# A nanobody against an acidic, partly nonpolar surface

How does a binder cover nonpolar side chains that lie among charged ones? Burying a leucine is usually favorable, but taking water from a nearby carboxylate is costly unless a new partner replaces it. This site on a DUF4325 domain-containing protein from Acinetobacter poses that problem. All structures and outcomes here are computed rather than measured, and real binding may differ.

Target sequence: MIKVFSLPYGDLASRTLAVPFRQMLETAFIEDKSSIIELDLKAVQSISESYADELFGILVKEFGVETVLDRMKIINADDYVLESIASVIDRRATNFC

Starting nanobody: EVQLVESGGGLVQPGGSLRLSCAASGFGFRIIYAAWYRQAPGKGRELVAGISSSGRTGYADSVKGRFTISRDNAKNTLYLQMNSLRPEDTAVYYCAALVRDLRTNTASYHWGQGTLVTVSS

Numbering is sequential along each chain, with no antibody scheme. Target residues are always labelled as such, and all others belong to the binder. Each trial makes swaps in the parent sequence, the best design so far, and is judged against it.

## CDR3 along the target strand, and its neighboring loops

Q: Suppose we introduce G58->R + T106->V. What happens to binding?

A: Predicted binding increases. In CDR2, where glycine has no lasting contact, R58 hydrogen-bonds to target S87 and lies against target D90 and R91. In CDR3, V106 covers target K73 and I75 as threonine does, while S108 slips off target K73. Either arginine's reach or valine's nonpolar surface could help. Both swaps enter the parent sequence.

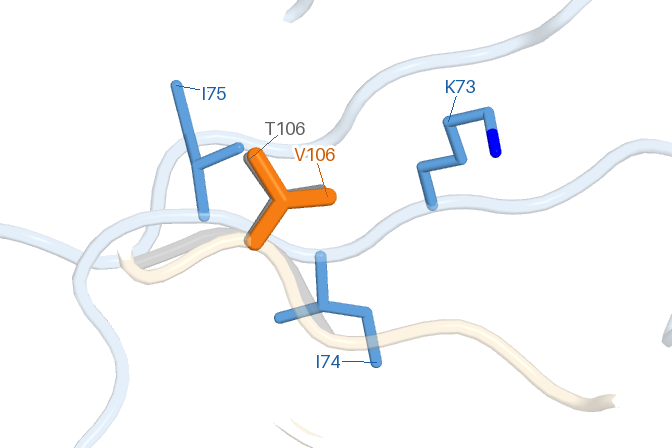
T106->V, with the old side chain gray, the new one orange, and target K73, I74 and I75 blue. Here and below, any dashes link polar atoms that lie close in one sampled model; some don't hold up in repeat predictions, and the text doesn't count them.

Q: Does R100->L do anything to binding at all?

A: Not really, it is predicted to be neutral. This CDR3 position gives up a salt bridge to target D79 and a hydrogen bond to the backbone of target A77. Meanwhile N105 gains hydrogen bonds to target N76, which may compensate. The parent sequence keeps R100.

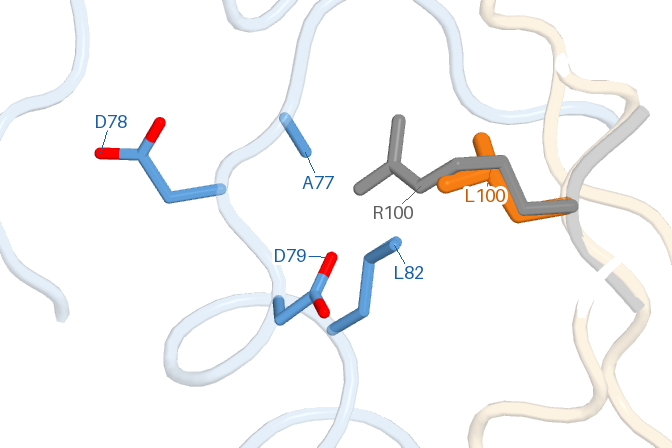
R100->L beside target A77, D78, D79 and L82.

Q: Is the R56->G + L98->F variant expected to keep, gain or lose binding?

A: It is likely to lose binding. Position 56 in CDR2 makes no stable target contact either way, and position 98 in CDR3 still rests on target L82. The contacts do not explain the loss.

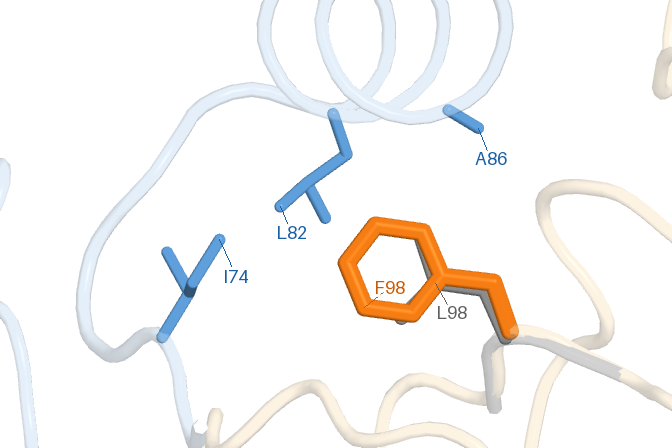
L98->F near target I74, L82 and A86.

Q: What happens to binding with L98->Y + V106->Q?

A: Predicted binding falls sharply. Y98 retains target L82 and reaches target A86, while Q106 holds target I75 but leaves target K73. Both swaps bring larger, more polar groups to nonpolar contacts, and either could be responsible.

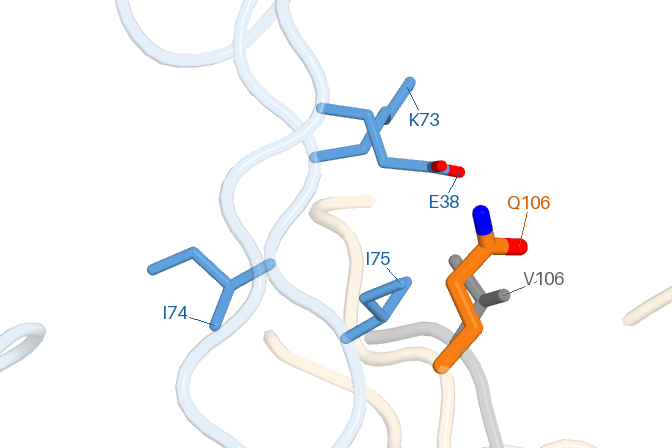
V106->Q with target E38, K73, I74 and I75.

Q: Does Y33->R + A107->I affect binding?

A: Yes, it greatly weakens it in the model. In CDR1, R33 turns tyrosine's hydrogen bond with target D90 into a salt bridge. In CDR3, I107 touches target I74 and L82 but loses alanine's backbone hydrogen bond to target I74. I32 also loses target L82, and framework Y37 loses target D90 and A93. The branched side chain may pry the backbones apart, though R33 could share the blame.

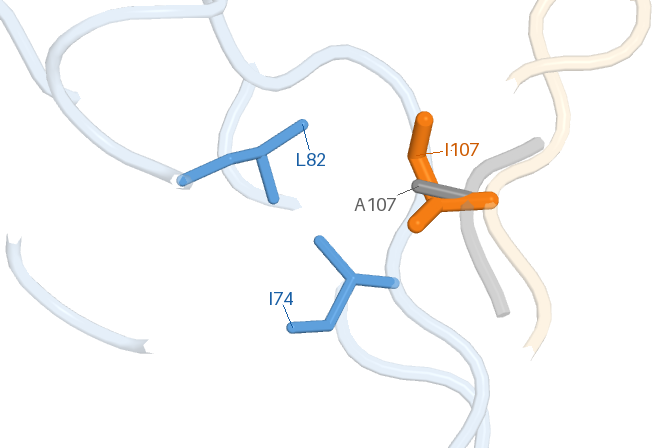
A107->I beside target I74 and L82.

Q: Should we expect L98->H to keep, gain or lose binding?

A: It is likely to lose a great deal. Histidine still meets target L82, and contacts even appear between S53 and target E83 and between S108 and target K73. Since this swap stands alone, position 98 matters. A polar ring probably suits this nonpolar spot less well than leucine does.

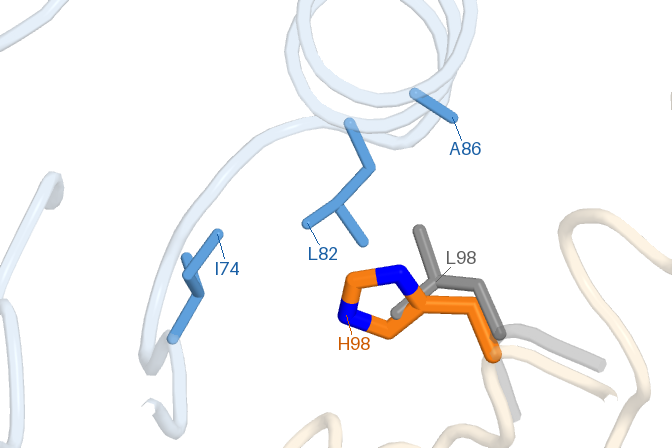
L98->H among target I74, L82 and A86.

## The rim around target D79 and the patch around target L69

Q: If we introduce I32->H + Y109->E, what happens to binding?

A: Predicted binding drops steeply. In the parent sequence, I32 of CDR1 lies against target D79 and L82, and Y109 of CDR3 covers target L69. The variant cannot be placed reliably on the target, so its contacts are unknown. Loss of nonpolar cover is only a plausible guess.

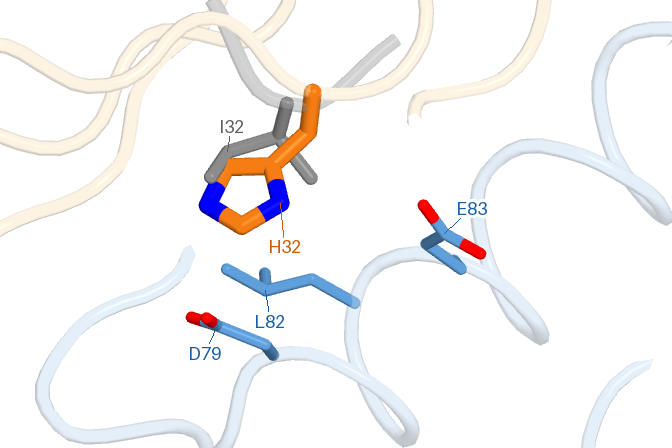
I32->H with target D79, L82 and E83.

Q: Does R30->M + S53->D make any difference to binding?

A: Yes, it is predicted to weaken it. In CDR1, M30 only grazes target D79, where arginine forms a salt bridge. In CDR2, D53 replaces serine's hydrogen bond to target E83 with a nearby negative charge. Both changes look unsuited to an acidic rim, but their effects cannot be separated.

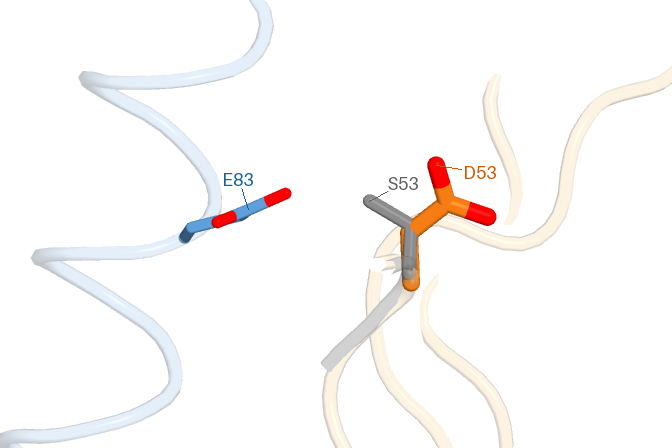
S53->D next to target E83.

Q: Would R100->K + S108->E keep, gain or lose binding?

A: It is likely to gain binding. K100 preserves arginine's links to target D79 and the backbone of target A77. Where serine only brushes target M72 and K73, E108 in CDR3 forms a salt bridge with that lysine, and N105 gains a backbone hydrogen bond to target N76. The new charge pair is an appealing explanation, although it is not tested alone. Both swaps are carried forward.

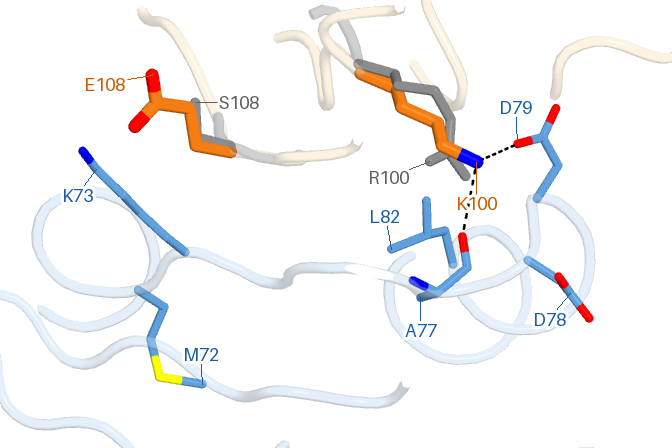
R100->K + S108->E with target residues including K73, A77 and D79.

Q: What happens to binding when we introduce Y109->W?

A: Predicted binding stays about the same. The larger ring keeps target L69 and adds target I74, A86 and I89, while R58 gains a hydrogen bond to target S87. Why these additions bring no clear benefit is not evident. Y109 stays.

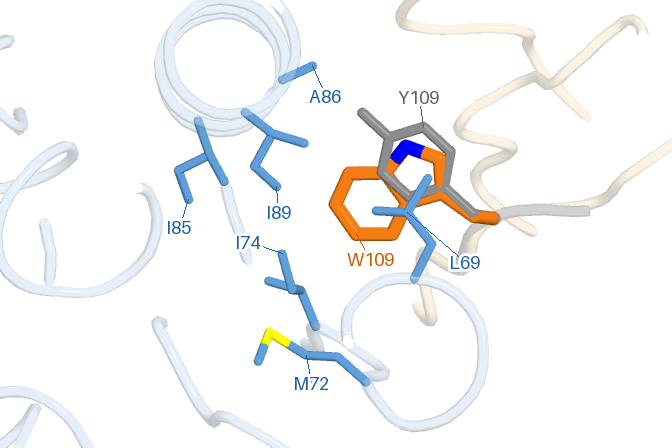
Y109->W amid target residues including L69, I74, A86 and I89.

## CDR1 and CDR2 against the target helix

Q: Does R30->P + Y33->K do anything to binding?

A: Yes, the prediction is weaker binding. P30 abandons the salt bridge to target D79. K33 stays on target A86 and pairs with target D90, but lacks the ring's packing against that aspartate, and L98 loses target L82. The new charge pair apparently cannot offset these losses.

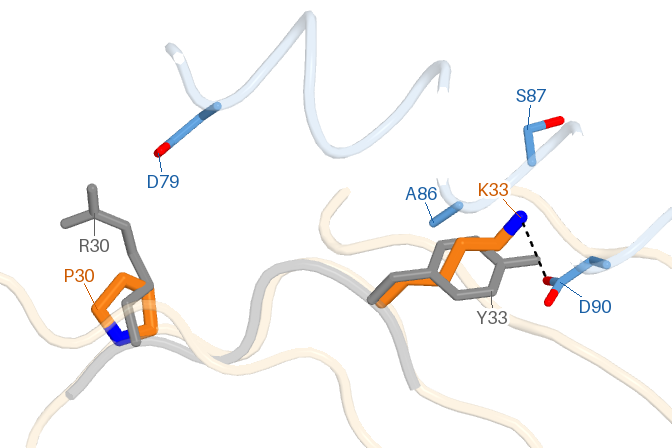
R30->P + Y33->K with target D79, A86, S87 and D90.

Q: Is I32->Y + R58->D expected to keep, gain or lose binding?

A: It is likely to keep it, in a shifted pose. Y32 retains isoleucine's contacts with target D79, L82 and E83 and adds a hydrogen bond to the aspartate. Position 58 leaves target D90 and R91 to hydrogen-bond with target T94. Y33 moves from target A86 and D90 to target V65, L69 and I89. Gains and losses seem to balance, and neither swap is kept.

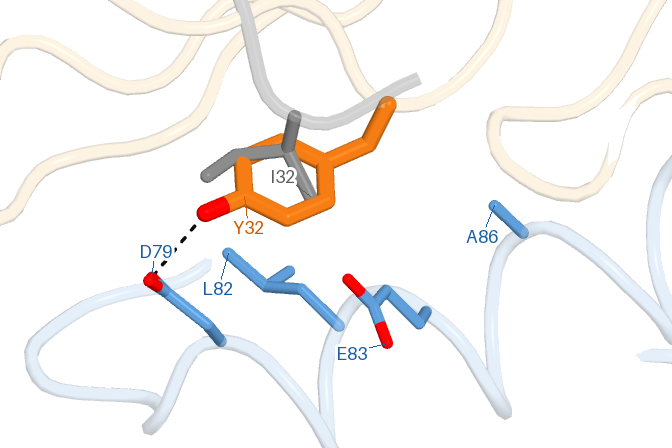
I32->Y near target D79, L82, E83 and A86.

Q: Suppose we make I32->F alone. What happens to binding?

A: Predicted binding stays put. F32 touches the same residues as isoleucine, yet the pose shifts again. Y33 trades target A86 and D90 for target L69, and R30 gains a salt bridge to target E83. A large ring at 32 seems to be accommodated by moving the binder. I32 remains.

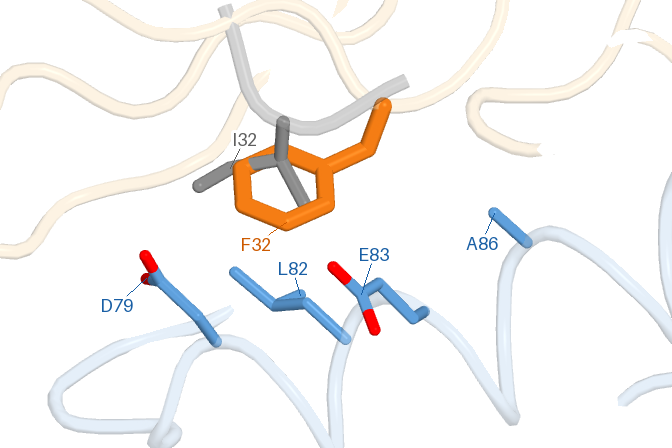
I32->F beside target D79, L82, E83 and A86.

Q: Does Y33->F + R58->L change binding at all?

A: Yes, it weakens modelled binding. F33 stays on target A86 and D90 and adds target S87, but without a hydroxyl it loses the hydrogen bond to the aspartate. L58 still lies on target D90 and R91, now without a charge. Together they may cover a carboxylate while giving it too little polar company.

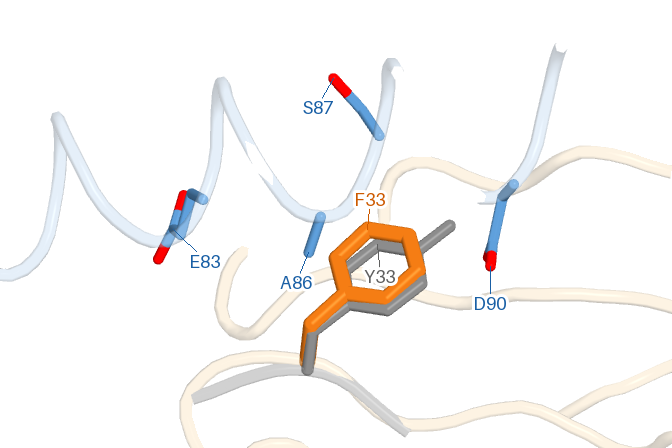
Y33->F with target E83, A86, S87 and D90.

Q: Would I32->H by itself keep, gain or lose binding?

A: It is likely to lose heavily. H32 hydrogen-bonds to target D79 and still meets target L82, but no longer rests on target E83. Since isoleucine, phenylalanine and tyrosine are all accommodated, histidine's greater polarity is a likelier problem than its being a ring.

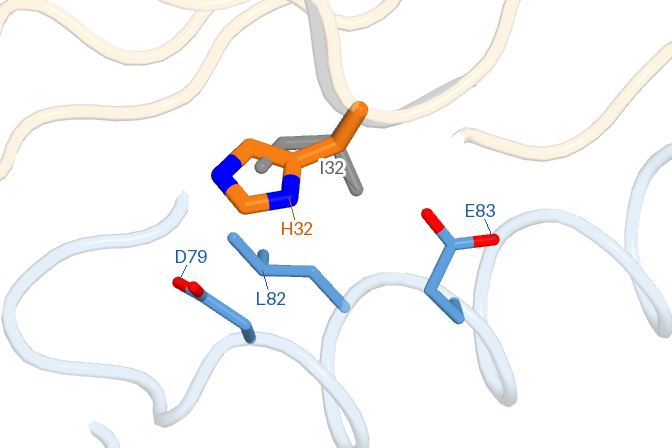
I32->H beside target D79, L82 and E83.

Q: What happens to binding if we introduce Y33->H?

A: Predicted binding increases. H33 keeps the packing on target A86 and D90 and the hydrogen bond to that aspartate, then adds a hydrogen bond to target E83. Elsewhere, S53 gains a backbone hydrogen bond to target E83 and Y109 reaches target I89, though Y37 loses its bond to target D90. A compact ring with two nitrogens seems well suited to bridging these acids. H33 joins the parent sequence.

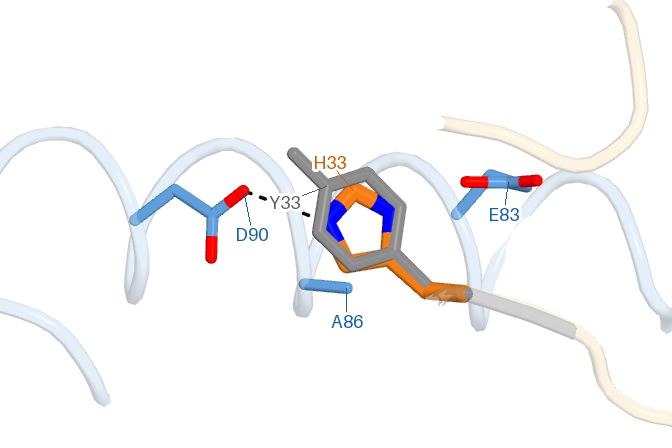
Y33->H with target E83, A86 and D90.

Q: Does R58->H + Y109->F have any effect on binding?

A: Yes, it is expected to weaken it. H58 hydrogen-bonds to target D90, as Y37 now does, but loses arginine's contact with target R91, along with their close pairing of like charges. F109 retains target L69 and I89. These contacts offer no clear explanation, though the shorter reach at 58 or the missing hydroxyl at 109 might matter.

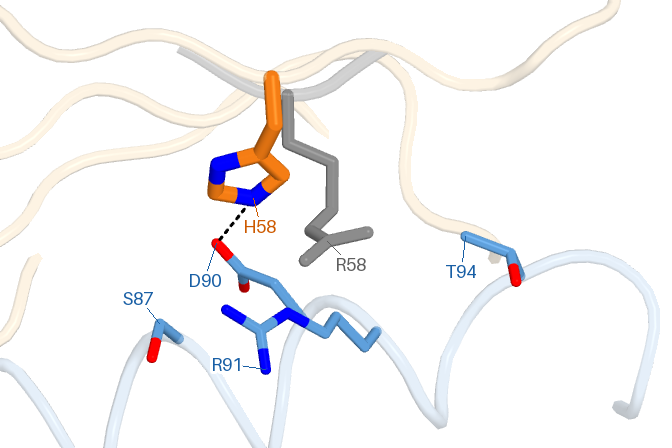
R58->H near target S87, D90, R91 and T94.

Q: Should G50->H keep, gain or lose binding?

A: It is likely to lose a great deal. This CDR2 glycine scarcely meets target D90, whereas histidine presses on target S87 and D90 and hydrogen-bonds to the latter. However, H33 and R58 lose their packing on that aspartate, and Y109 loses target I89. Glycine probably leaves room that its neighbors need.

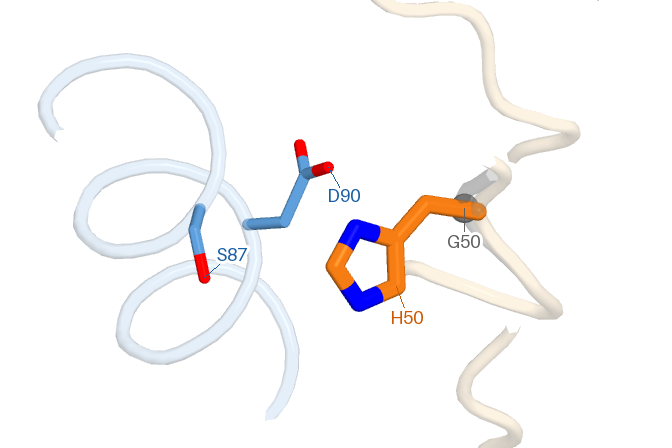
G50->H beside target S87 and D90.

## The whole interface

The best design carries Y33->H + G58->R + R100->K + T106->V + S108->E. It is predicted to be far better than the starting nanobody, and its interface is modelled with confidence.

Final sequence: EVQLVESGGGLVQPGGSLRLSCAASGFGFRIIHAAWYRQAPGKGRELVAGISSSGRTRYADSVKGRFTISRDNAKNTLYLQMNSLRPEDTAVYYCAALVKDLRTNVAEYHWGQGTLVTVSS

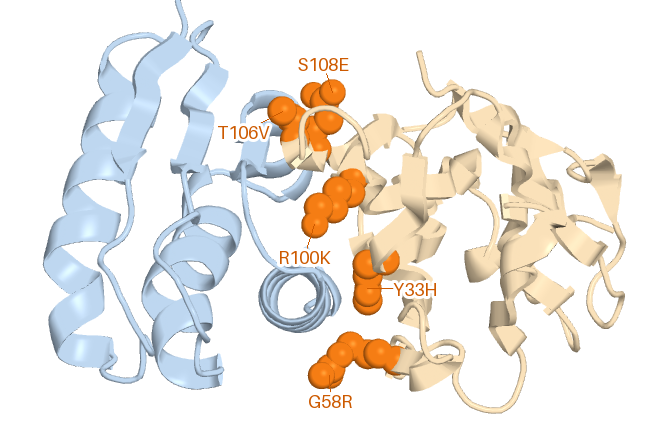
The final complex, with the target pale blue, the binder pale orange, and side chains that differ from the start as orange spheres.

What does this target want from a binder? Around target L82, the predictions favor nonpolar side chains: leucine at 98, isoleucine or a largely nonpolar ring at 32, and a small alanine at 107, whose backbone pairs with target I74. V106 covers target K73 and I75, and tyrosine or tryptophan at 109 covers target L69. Framework Y37, R45, L47 and W111 also carry contacts, but are never varied.

Around that center, the predictions favor matched polar partners. H33 bridges target E83 and D90 and is the only improvement shown in isolation. S53 bonds to target E83, E108 pairs with target K73, and R30 and K100 face target D79, although the charge at 100 appears dispensable. R58 lies across target D90 and R91, but is only tested alongside other swaps.

The predictions argue against histidine at 32 or 98 and against bulk at 50. Less certainly, because the swaps come in pairs, they disfavor aromatic rings at 98, bulk at 107, an acid at 53, long positive side chains at 33 and removal of the charge at 30. An added contact seems most useful when its chemistry fits and its neighbors stay in place.